The starting design was a 78-residue minibinder against a predicted endonuclease from unclassified Oscillospiraceae, or possibly one domain of it.

Target sequence: MTDKRRTGNIAEQAVVDAMTSKGFQLITRNYNVHNVGEIDIAMRKGDTVYIIEVKSRLSGNPYQSSCEAVLGSKRRKVINTTKYLLRHYGLEEYDVIFLAGCVTHNKSGLVQKIEIIPFE

Starting binder: MLSREEREKKHDKVFDLLKKEFGEENGFNFVNIALDPDNKPREVIFYYNNEEEKEKLEKILKELKEILGDDYKIELKQ

This is the structural model for those sequences.
């Protein structure tokens, strides 16, 4: 296992795969707007865009902050970046839902649990 | 409505049961998912890669339902 970026890529891919299996379609990953922010995953289904922020957690660590609490603190930045994303893809008239993708993995990088939950 | 603490406690019990049935490192070949903020109850998907894993999941399905309760809908998927 080489580094943290590889583990993070596995976590994001696991979220994409899980959502795709439920009929969601990928718009983009790692959408970045300089000096504004970044969106980990954007998916769509019907007339709704789903903005998903991924957080990886190590299994068995009781001292990690809750996924909801950490991602909730980034709400304003995510909303602002989303406005650029919607314009970029011509999706301004779509509904938007914000989700947290909480991925639990072991030391080997094996994903053991994915939770996909709203920011609130 | 379940609190974050109540959800995590339920998930820890599920994780312990899965470790018992599939082993700690060697038995975990599947992804557990709690999908979908727009649906009630919440969906949980247990993925399996082969018939052996499916049979083990089916064997413990009643226990999984007892742990998770009515707040979750369980799906087994390949």
């Amino acid at each position: 296992m080489t580094d943290k970026r590889r583990t993070g890529n596995i976590a994001e891919q696991a979220v994409v795969d899980a959502m795709t299996s439920k009929g969601f379609q990928l718009i983009t990953r790692n959408y970045n707007v300089h000096n504004v922010g970044e969106i980990d995953i954007a998916m769509r289904k019907g007339d709704t865009v789903y903005i998903i922020e991924v957080k990886s957690r190590l299994s068995g660590n009781p001292y990690q902050s809750s996924c909801e609490a950490v991602l909730g603190s980034k709400r304003r930045k995510v909303i602002n970046t989303t406005k650029y994303l919607l314009r970029h893809y011509g999706l301004e008239e779509y509904d938007v839902i914000f989700l947290a993708g909480c991925v639990t993995h072991n030391k080997s990088g094996l994903v053991q649990k994915i939770e996909i939950i709203p920011f609130e | 409505m379940l609190s974050r603490e109540e959800r995590e406690k339920k998930h820890d019990k599920v994780f312990d049961l899965l470790k018992k049935e599939f082993g700690e490192e060697n038995g975990f070949n599947f992804v557990n998912i709690a999908l979908d903020p727009d649906n009630k109850p919440r969906e949980v998907i247990f993925y399996y890669n082969n018939e052996e894993e499916k049979e083990k999941l089916e064997k413990i399905l009643k226990e999984l339902k007892e742990i998770l309760g009515d707040d979750y809908k369980i799906e087994l998927k390949q």

All structures here were computed, and every effect on binding reflects how a prediction model judged the interface, with nothing measured.

The binder laid its first strand alongside a target strand, with N32 and A34 making backbone hydrogen bonds to target I114 and I116. On its first helix, R7 and E8 formed salt bridges with target E68 and R57, while H11 rested against target K113 and E115. From the second and third strands, E43, I45 and E75 gathered around target K22, and Y47 and K77 hydrogen-bonded to target S21. This design served as the first lead.

## Step 1: E43I and K77L

The E43I and K77L variant was predicted to bind far worse than the start. E43 had formed a salt bridge with target K22, and K77 a hydrogen bond to the backbone of target S21. Aliphatic side chains can do neither, which may explain the loss, but the variant could not be placed reliably and neither mutation was tested alone.

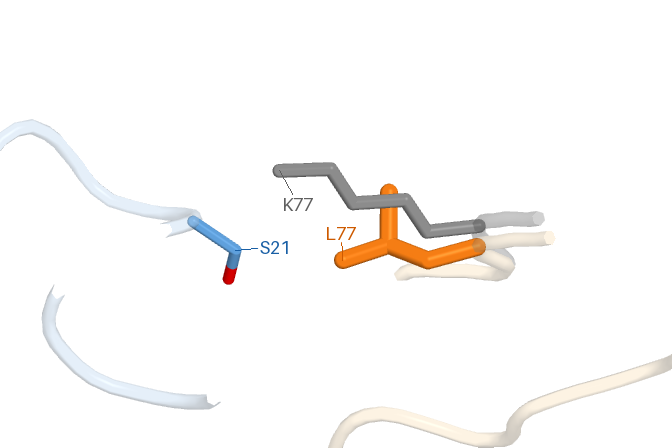
K77L laid onto the earlier pose near target S21, with the old side chain gray, the new one orange and the target blue. Here and below, any dashes link polar atoms that lie close in one sampled model; the discussion ignores those that don't recur across predictions.

## Step 2: A34K

Compared with the current lead, A34K was predicted to reduce affinity. A34 sat in the paired strand, bonded through its backbone to target I116. The model gave no dependable pose for the variant, so it is only an inference that a long, charged side chain fitted poorly there.

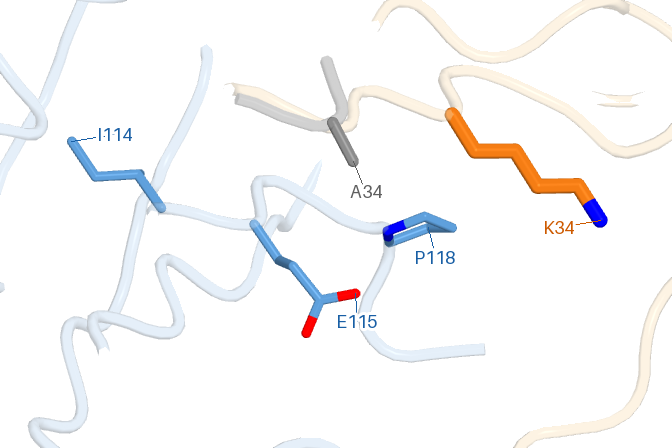
A34K laid onto the earlier pose, with target I114, E115 and P118.

## Step 3: N32I and D36A

Once N32I and D36A were in the sequence, predicted affinity was much higher, and this became the current lead. I32 kept the backbone bond to target I114, added one to target I116 and packed against target E115. In the following loop, D36 had lacked a steady partner, and A36 just grazed target P118. Isoleucine favors strands much more than asparagine does, so firmer pairing is plausible, although the credit belongs to both mutations together.

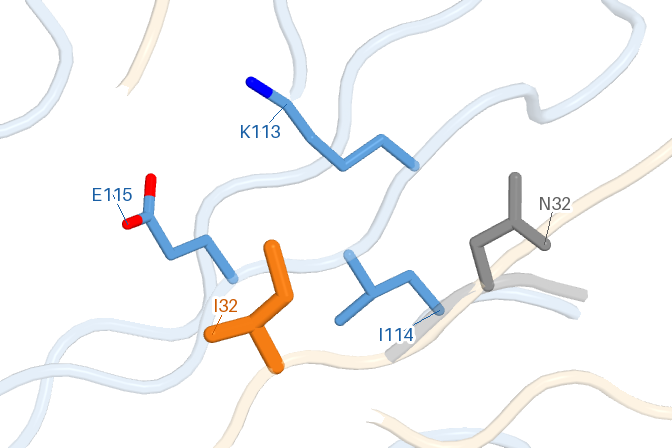
N32I with target K113, I114 and E115, the old binder laid onto the new pose.

## Step 4: E53L and L57K

Predicted binding after E53L and L57K was sharply reduced. Both sat on the second helix, with no lasting target contact before or after. The pose nevertheless moved, separating R7 from target E115 and H11 from target K113. Replacing a leucine with a charged residue may have disturbed the binder's own packing.

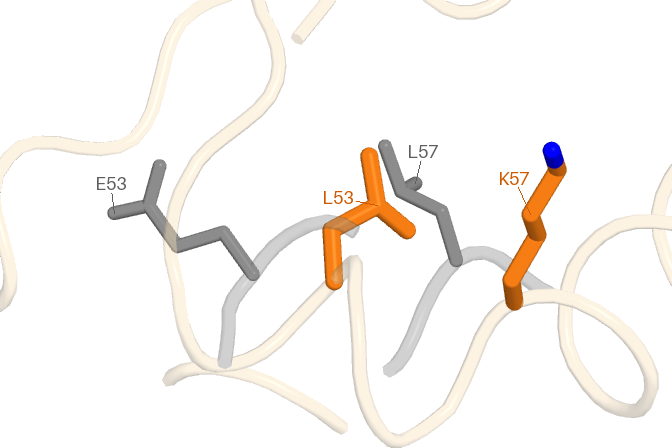
E53L and L57K, the old binder laid onto the new pose, with no target residue close enough to draw.

## Step 5: R42E and K77I

R42E with K77I made for a worse binder in the model. R42, on the second strand, had brushed target E115 and I117, and K77 had leaned on target S21. Neither replacement held a contact, and the binder shifted, losing R7's salt bridges. A glutamate near target E115 may have been repelled, though its effect was not isolated.

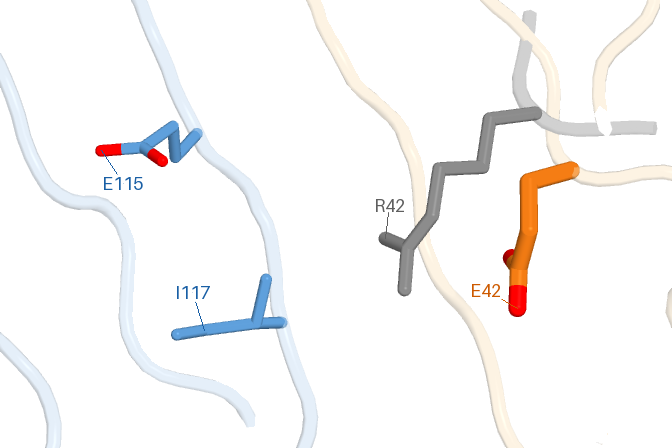
R42E with target E115 and I117.

## Step 6: L35W and E53Y

L35W and E53Y were predicted to loosen binding. Loop residue L35 had packed against target F24, and tryptophan reached target L99 and I116 as well, while position 53 stayed off the interface. The pose changed, however, and R7 lost target E115 while H11 lost target K113. The larger ring may have gained its hydrophobic contacts at the expense of the fit elsewhere.

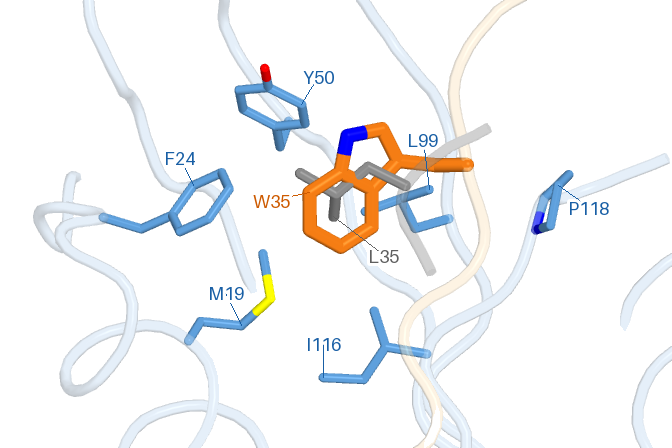
L35W with target M19, F24, Y50, L99, I116 and P118.

## Step 7: Y48K

For the Y48K variant, computed binding was worse. Neither side chain at this second-strand position engaged the target steadily. Nearby, I45 replaced E43 in packing against target K22, and K77 left target S21. The tyrosine may have supported the binder's sheet, but the contacts offered no direct explanation.

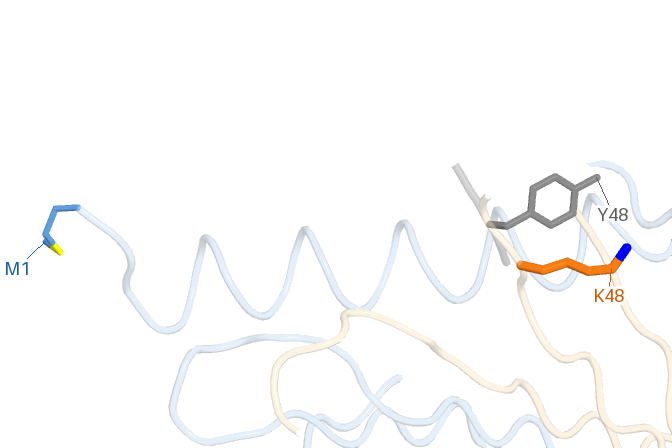
Y48K with target M1.

## Step 8: Q78F

Relative to the current lead, Q78F was expected to lower affinity. The binder's last residue had no stable target contact as either glutamine or phenylalanine, so the contacts did not explain this result.

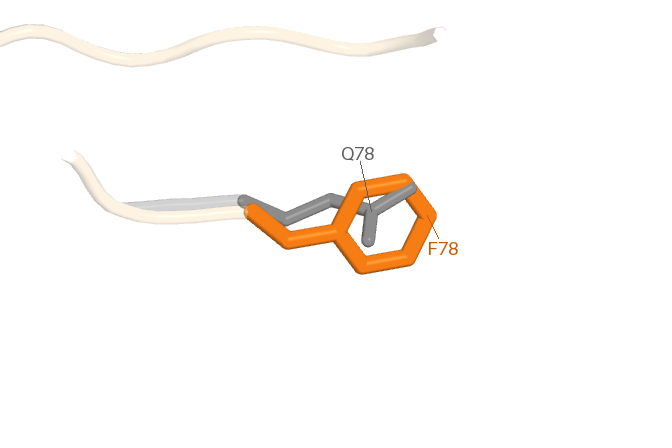
Q78F, the old binder laid onto the new pose, with no target residue in drawing range.

## Step 9: N29Y

With N29Y in place, predicted affinity was about the same, and the mutation was not kept. Both residues packed against target Q112 from the loop before the first strand, and tyrosine added a backbone hydrogen bond to it. Meanwhile, H11 traded target K113 for target E115, and R7 lost its salt bridge to the latter. The gains and losses may have cancelled.

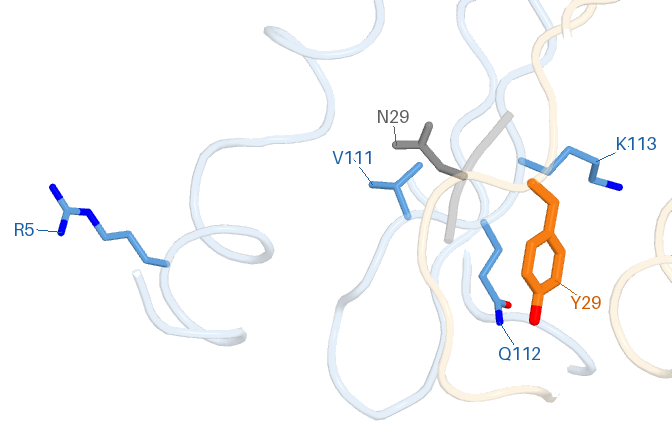
N29Y with target R5, V111, Q112 and K113.

## Step 10: N39P

Modelled binding improved after N39P, which joined N32I and D36A in the current lead. Position 39 had no steady contact in either form, but L35, in the same loop, now packed against target L99. Proline restricts the backbone, so it may have held the loop in a shape that presented L35 better.

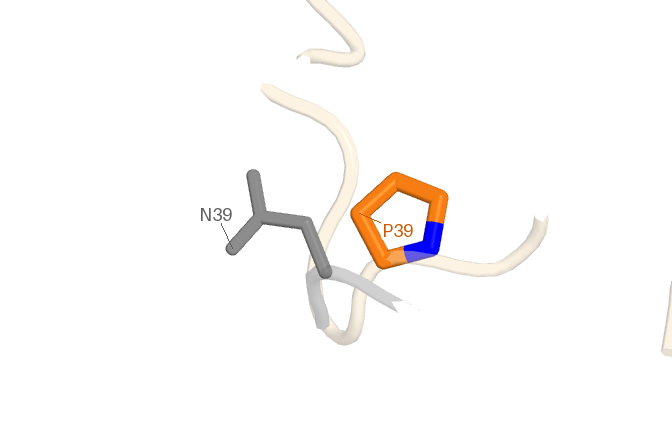
N39P, with no target residue near enough to show.

## Step 11: I32M

I32M made for a far worse predicted binder. Methionine retained the backbone bonds to target I114 and I116 and the packing against target E115, so the local contacts hardly distinguished the two. A reasonable inference is that beta-branched isoleucine steadied the strand better than either flexible methionine or the original asparagine.

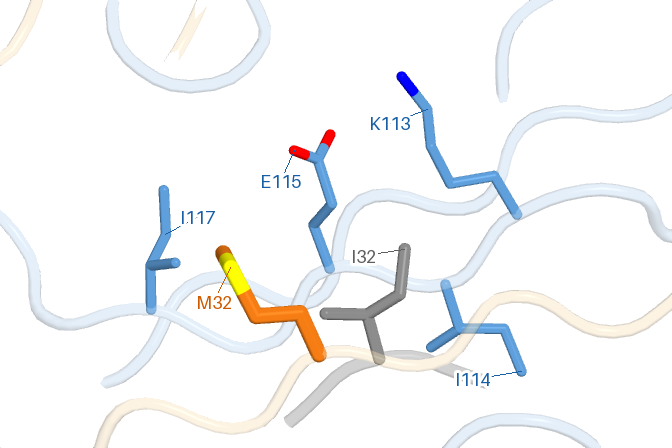
I32M with target K113, I114, E115 and I117.

## Step 12: R4Y and H11Y

R4Y and H11Y, both on the first helix, gave a looser binder in the prediction. Y4 replaced a close approach of like charges with a hydrogen bond to target R57, and still touched target S66. Y11 packed against target K113 and E115, with its hydrogen bond going to the glutamate where histidine's had gone to the lysine. K77 also lost target S21. These mostly reasonable-looking contacts did not clearly account for the decline.

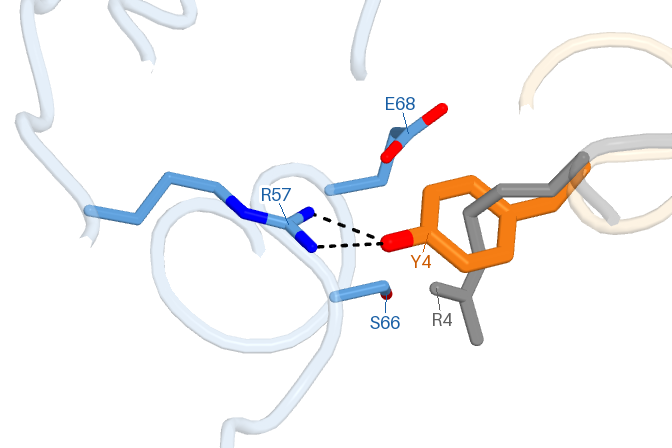
R4Y with target R57, S66 and E68.

## Step 13: H11Y and P37F

The variant with H11Y and P37F was computed to bind far worse. Y11 again hydrogen-bonded to target E115 in place of target K113. P37 had only skimmed target P118, whereas F37 packed against target I97. Removing the proline may have loosened the loop, but the cost could not be divided between the mutations.

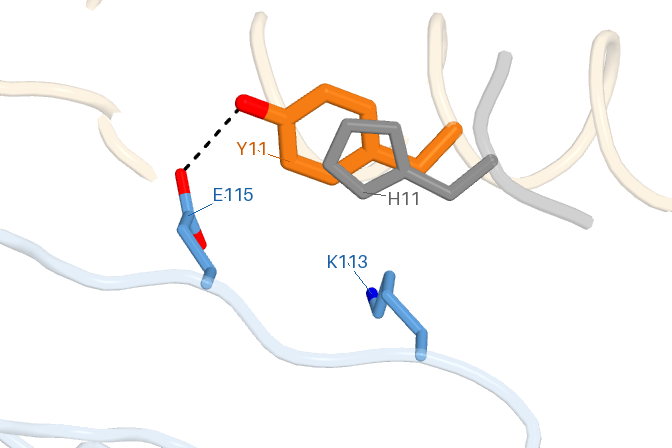
H11Y with target K113 and E115.

## Step 14: E24M and P37D

E24M with P37D was predicted to reduce affinity greatly. Loop position 24 went from a glancing contact with target L110 to a backbone-mediated hydrogen bond with target Q112. D37 found no steady partner, and R7 lost its salt bridge to target E115. This second poor result without P37 suggested that the proline mattered, although both variants carried another mutation.

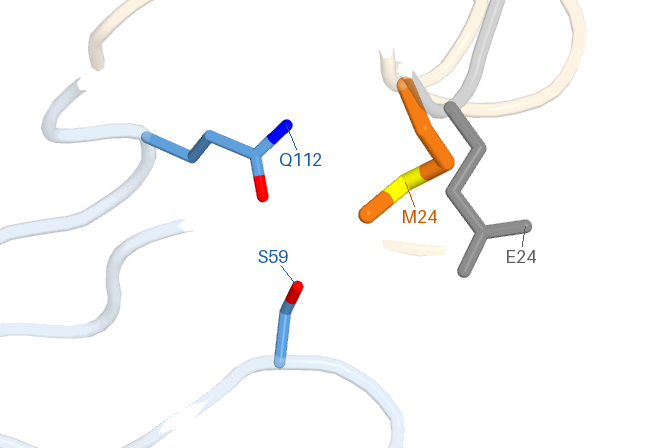
E24M with target S59 and Q112, the old binder laid onto the new pose.

## Step 15: V31L

Once V31L was introduced, computed affinity was much lower. V31, on the first strand, had packed against target A18 and I114. Leucine also reached target I116, but H11 lost its packing against target K113, and K77 against target S21. Valine probably filled the space already, and leucine is both larger and less inclined to form a strand.

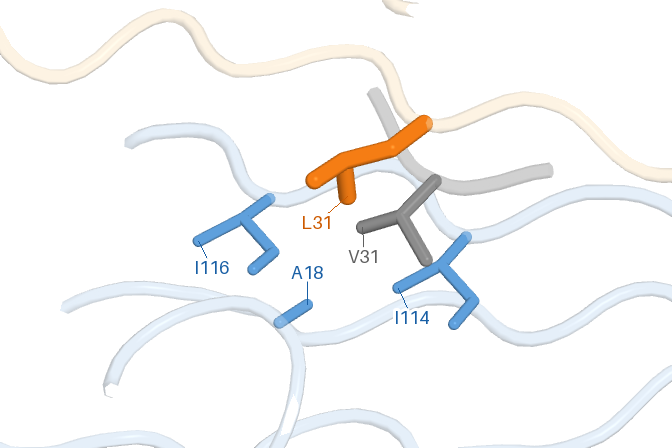
V31L with target A18, I114 and I116.

## Step 16: A34V and L35T

Predicted binding fell steeply after A34V and L35T. V34 kept the backbone bond to target I116 and added contact with target I117. T35 still touched target F24 but no longer reached target L99. A shorter, polar side chain would be expected to suit that hydrophobic patch poorly, though this pair alone could not assign the loss.

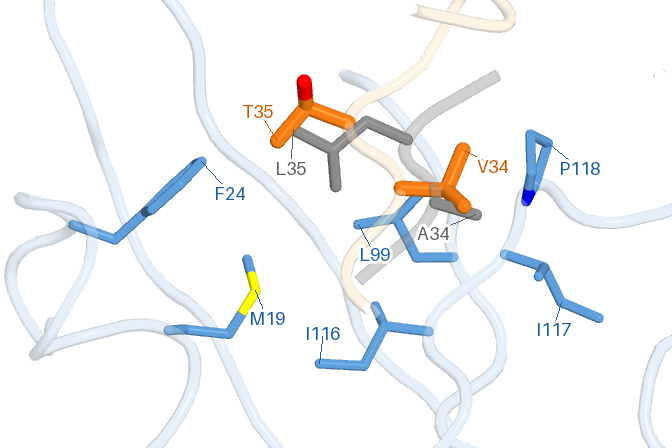
L35T and A34V with target M19, F24, L99, I116, I117 and P118.

## Step 17: A34V

On its own, A34V made for a worse binder in the model. The backbone bond to target I116 survived, and valine added packing against target I117 and P118, perhaps crowding a spot suited to alanine. The loss was smaller than in step 16, implying that L35T had carried a cost of its own.

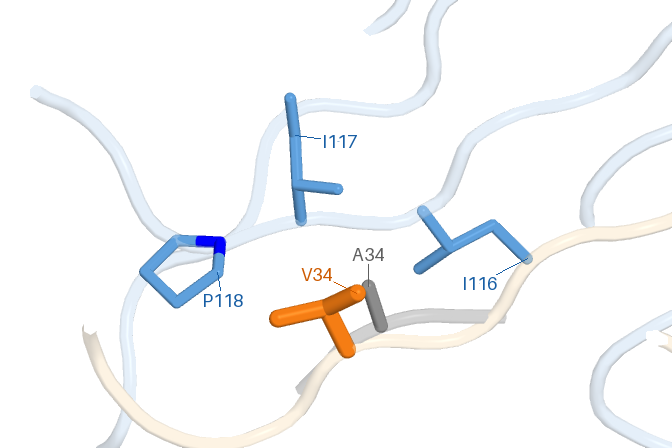
A34V with target I116, I117 and P118.

## Step 18: F15W and A34I

F15W and A34I were expected to make the binder much looser. On the first helix, W15 lay against target Q112 as phenylalanine had. I34 kept its backbone bond and touched target I117, while L35 lost target L99. This fitted the poor tolerance for bulk at position 34 seen with lysine and valine, though tryptophan may have contributed.

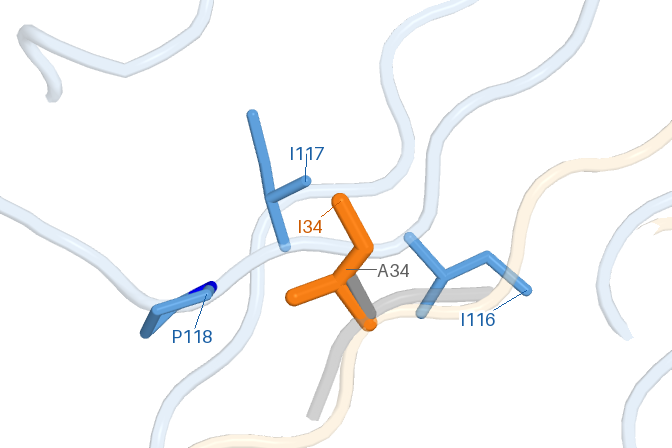
A34I with target I116, I117 and P118.

## Step 19: F15H and I33F

The F15H and I33F variant was predicted to bind about as well as the current lead, and was not adopted. H15 added a hydrogen bond to target Q112 and packing against target T104 and K113. On the first strand, F33 settled against target A18, M19, K22 and I116, which isoleucine had only grazed. However, R4 lost target S66 and R7 lost target E115, possibly offsetting those gains.

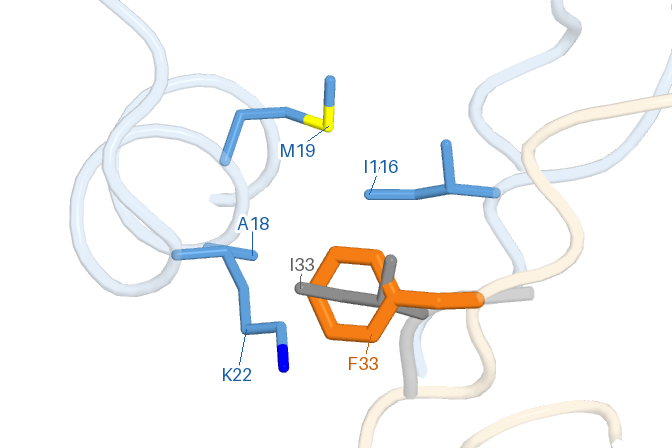
I33F with target A18, M19, K22 and I116.

## The overall best design

The best design came from step 10, carried N32I, D36A and N39P, and was predicted to bind far better than the start.

Final binder: MLSREEREKKHDKVFDLLKKEFGEENGFNFVIIALAPDPKPREVIFYYNNEEEKEKLEKILKELKEILGDDYKIELKQ

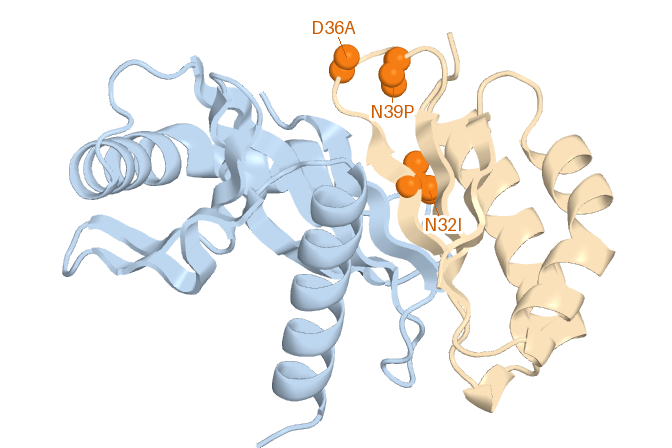
The final complex, with the target pale blue, the binder pale orange and the side chains of N32I, D36A and N39P as orange spheres.

The predictions favored a binder whose first strand paired with target I114 and I116, using valine at binder position 31, isoleucine at 32 and a small alanine at 34. In the following loop, they favored a medium-sized hydrophobic L35 against target F24 and L99, with proline at 39 and probably at 37. Around this core, the best design kept acidic E43 and E75 beside target K22, K77 against target S21, and the charged or polar R7, E8 and H11 facing target R57, K113 and E115, although none of these was mutated alone.

The changes to avoid, by these predictions, were extra bulk at binder positions 31 and 34, a flexible side chain at 32 and, less certainly, a very large or polar residue at 35 or an aliphatic one at 77. Positions away from the interface, such as Y48, were not automatically safe to change, and added contacts often came with no gain in predicted affinity.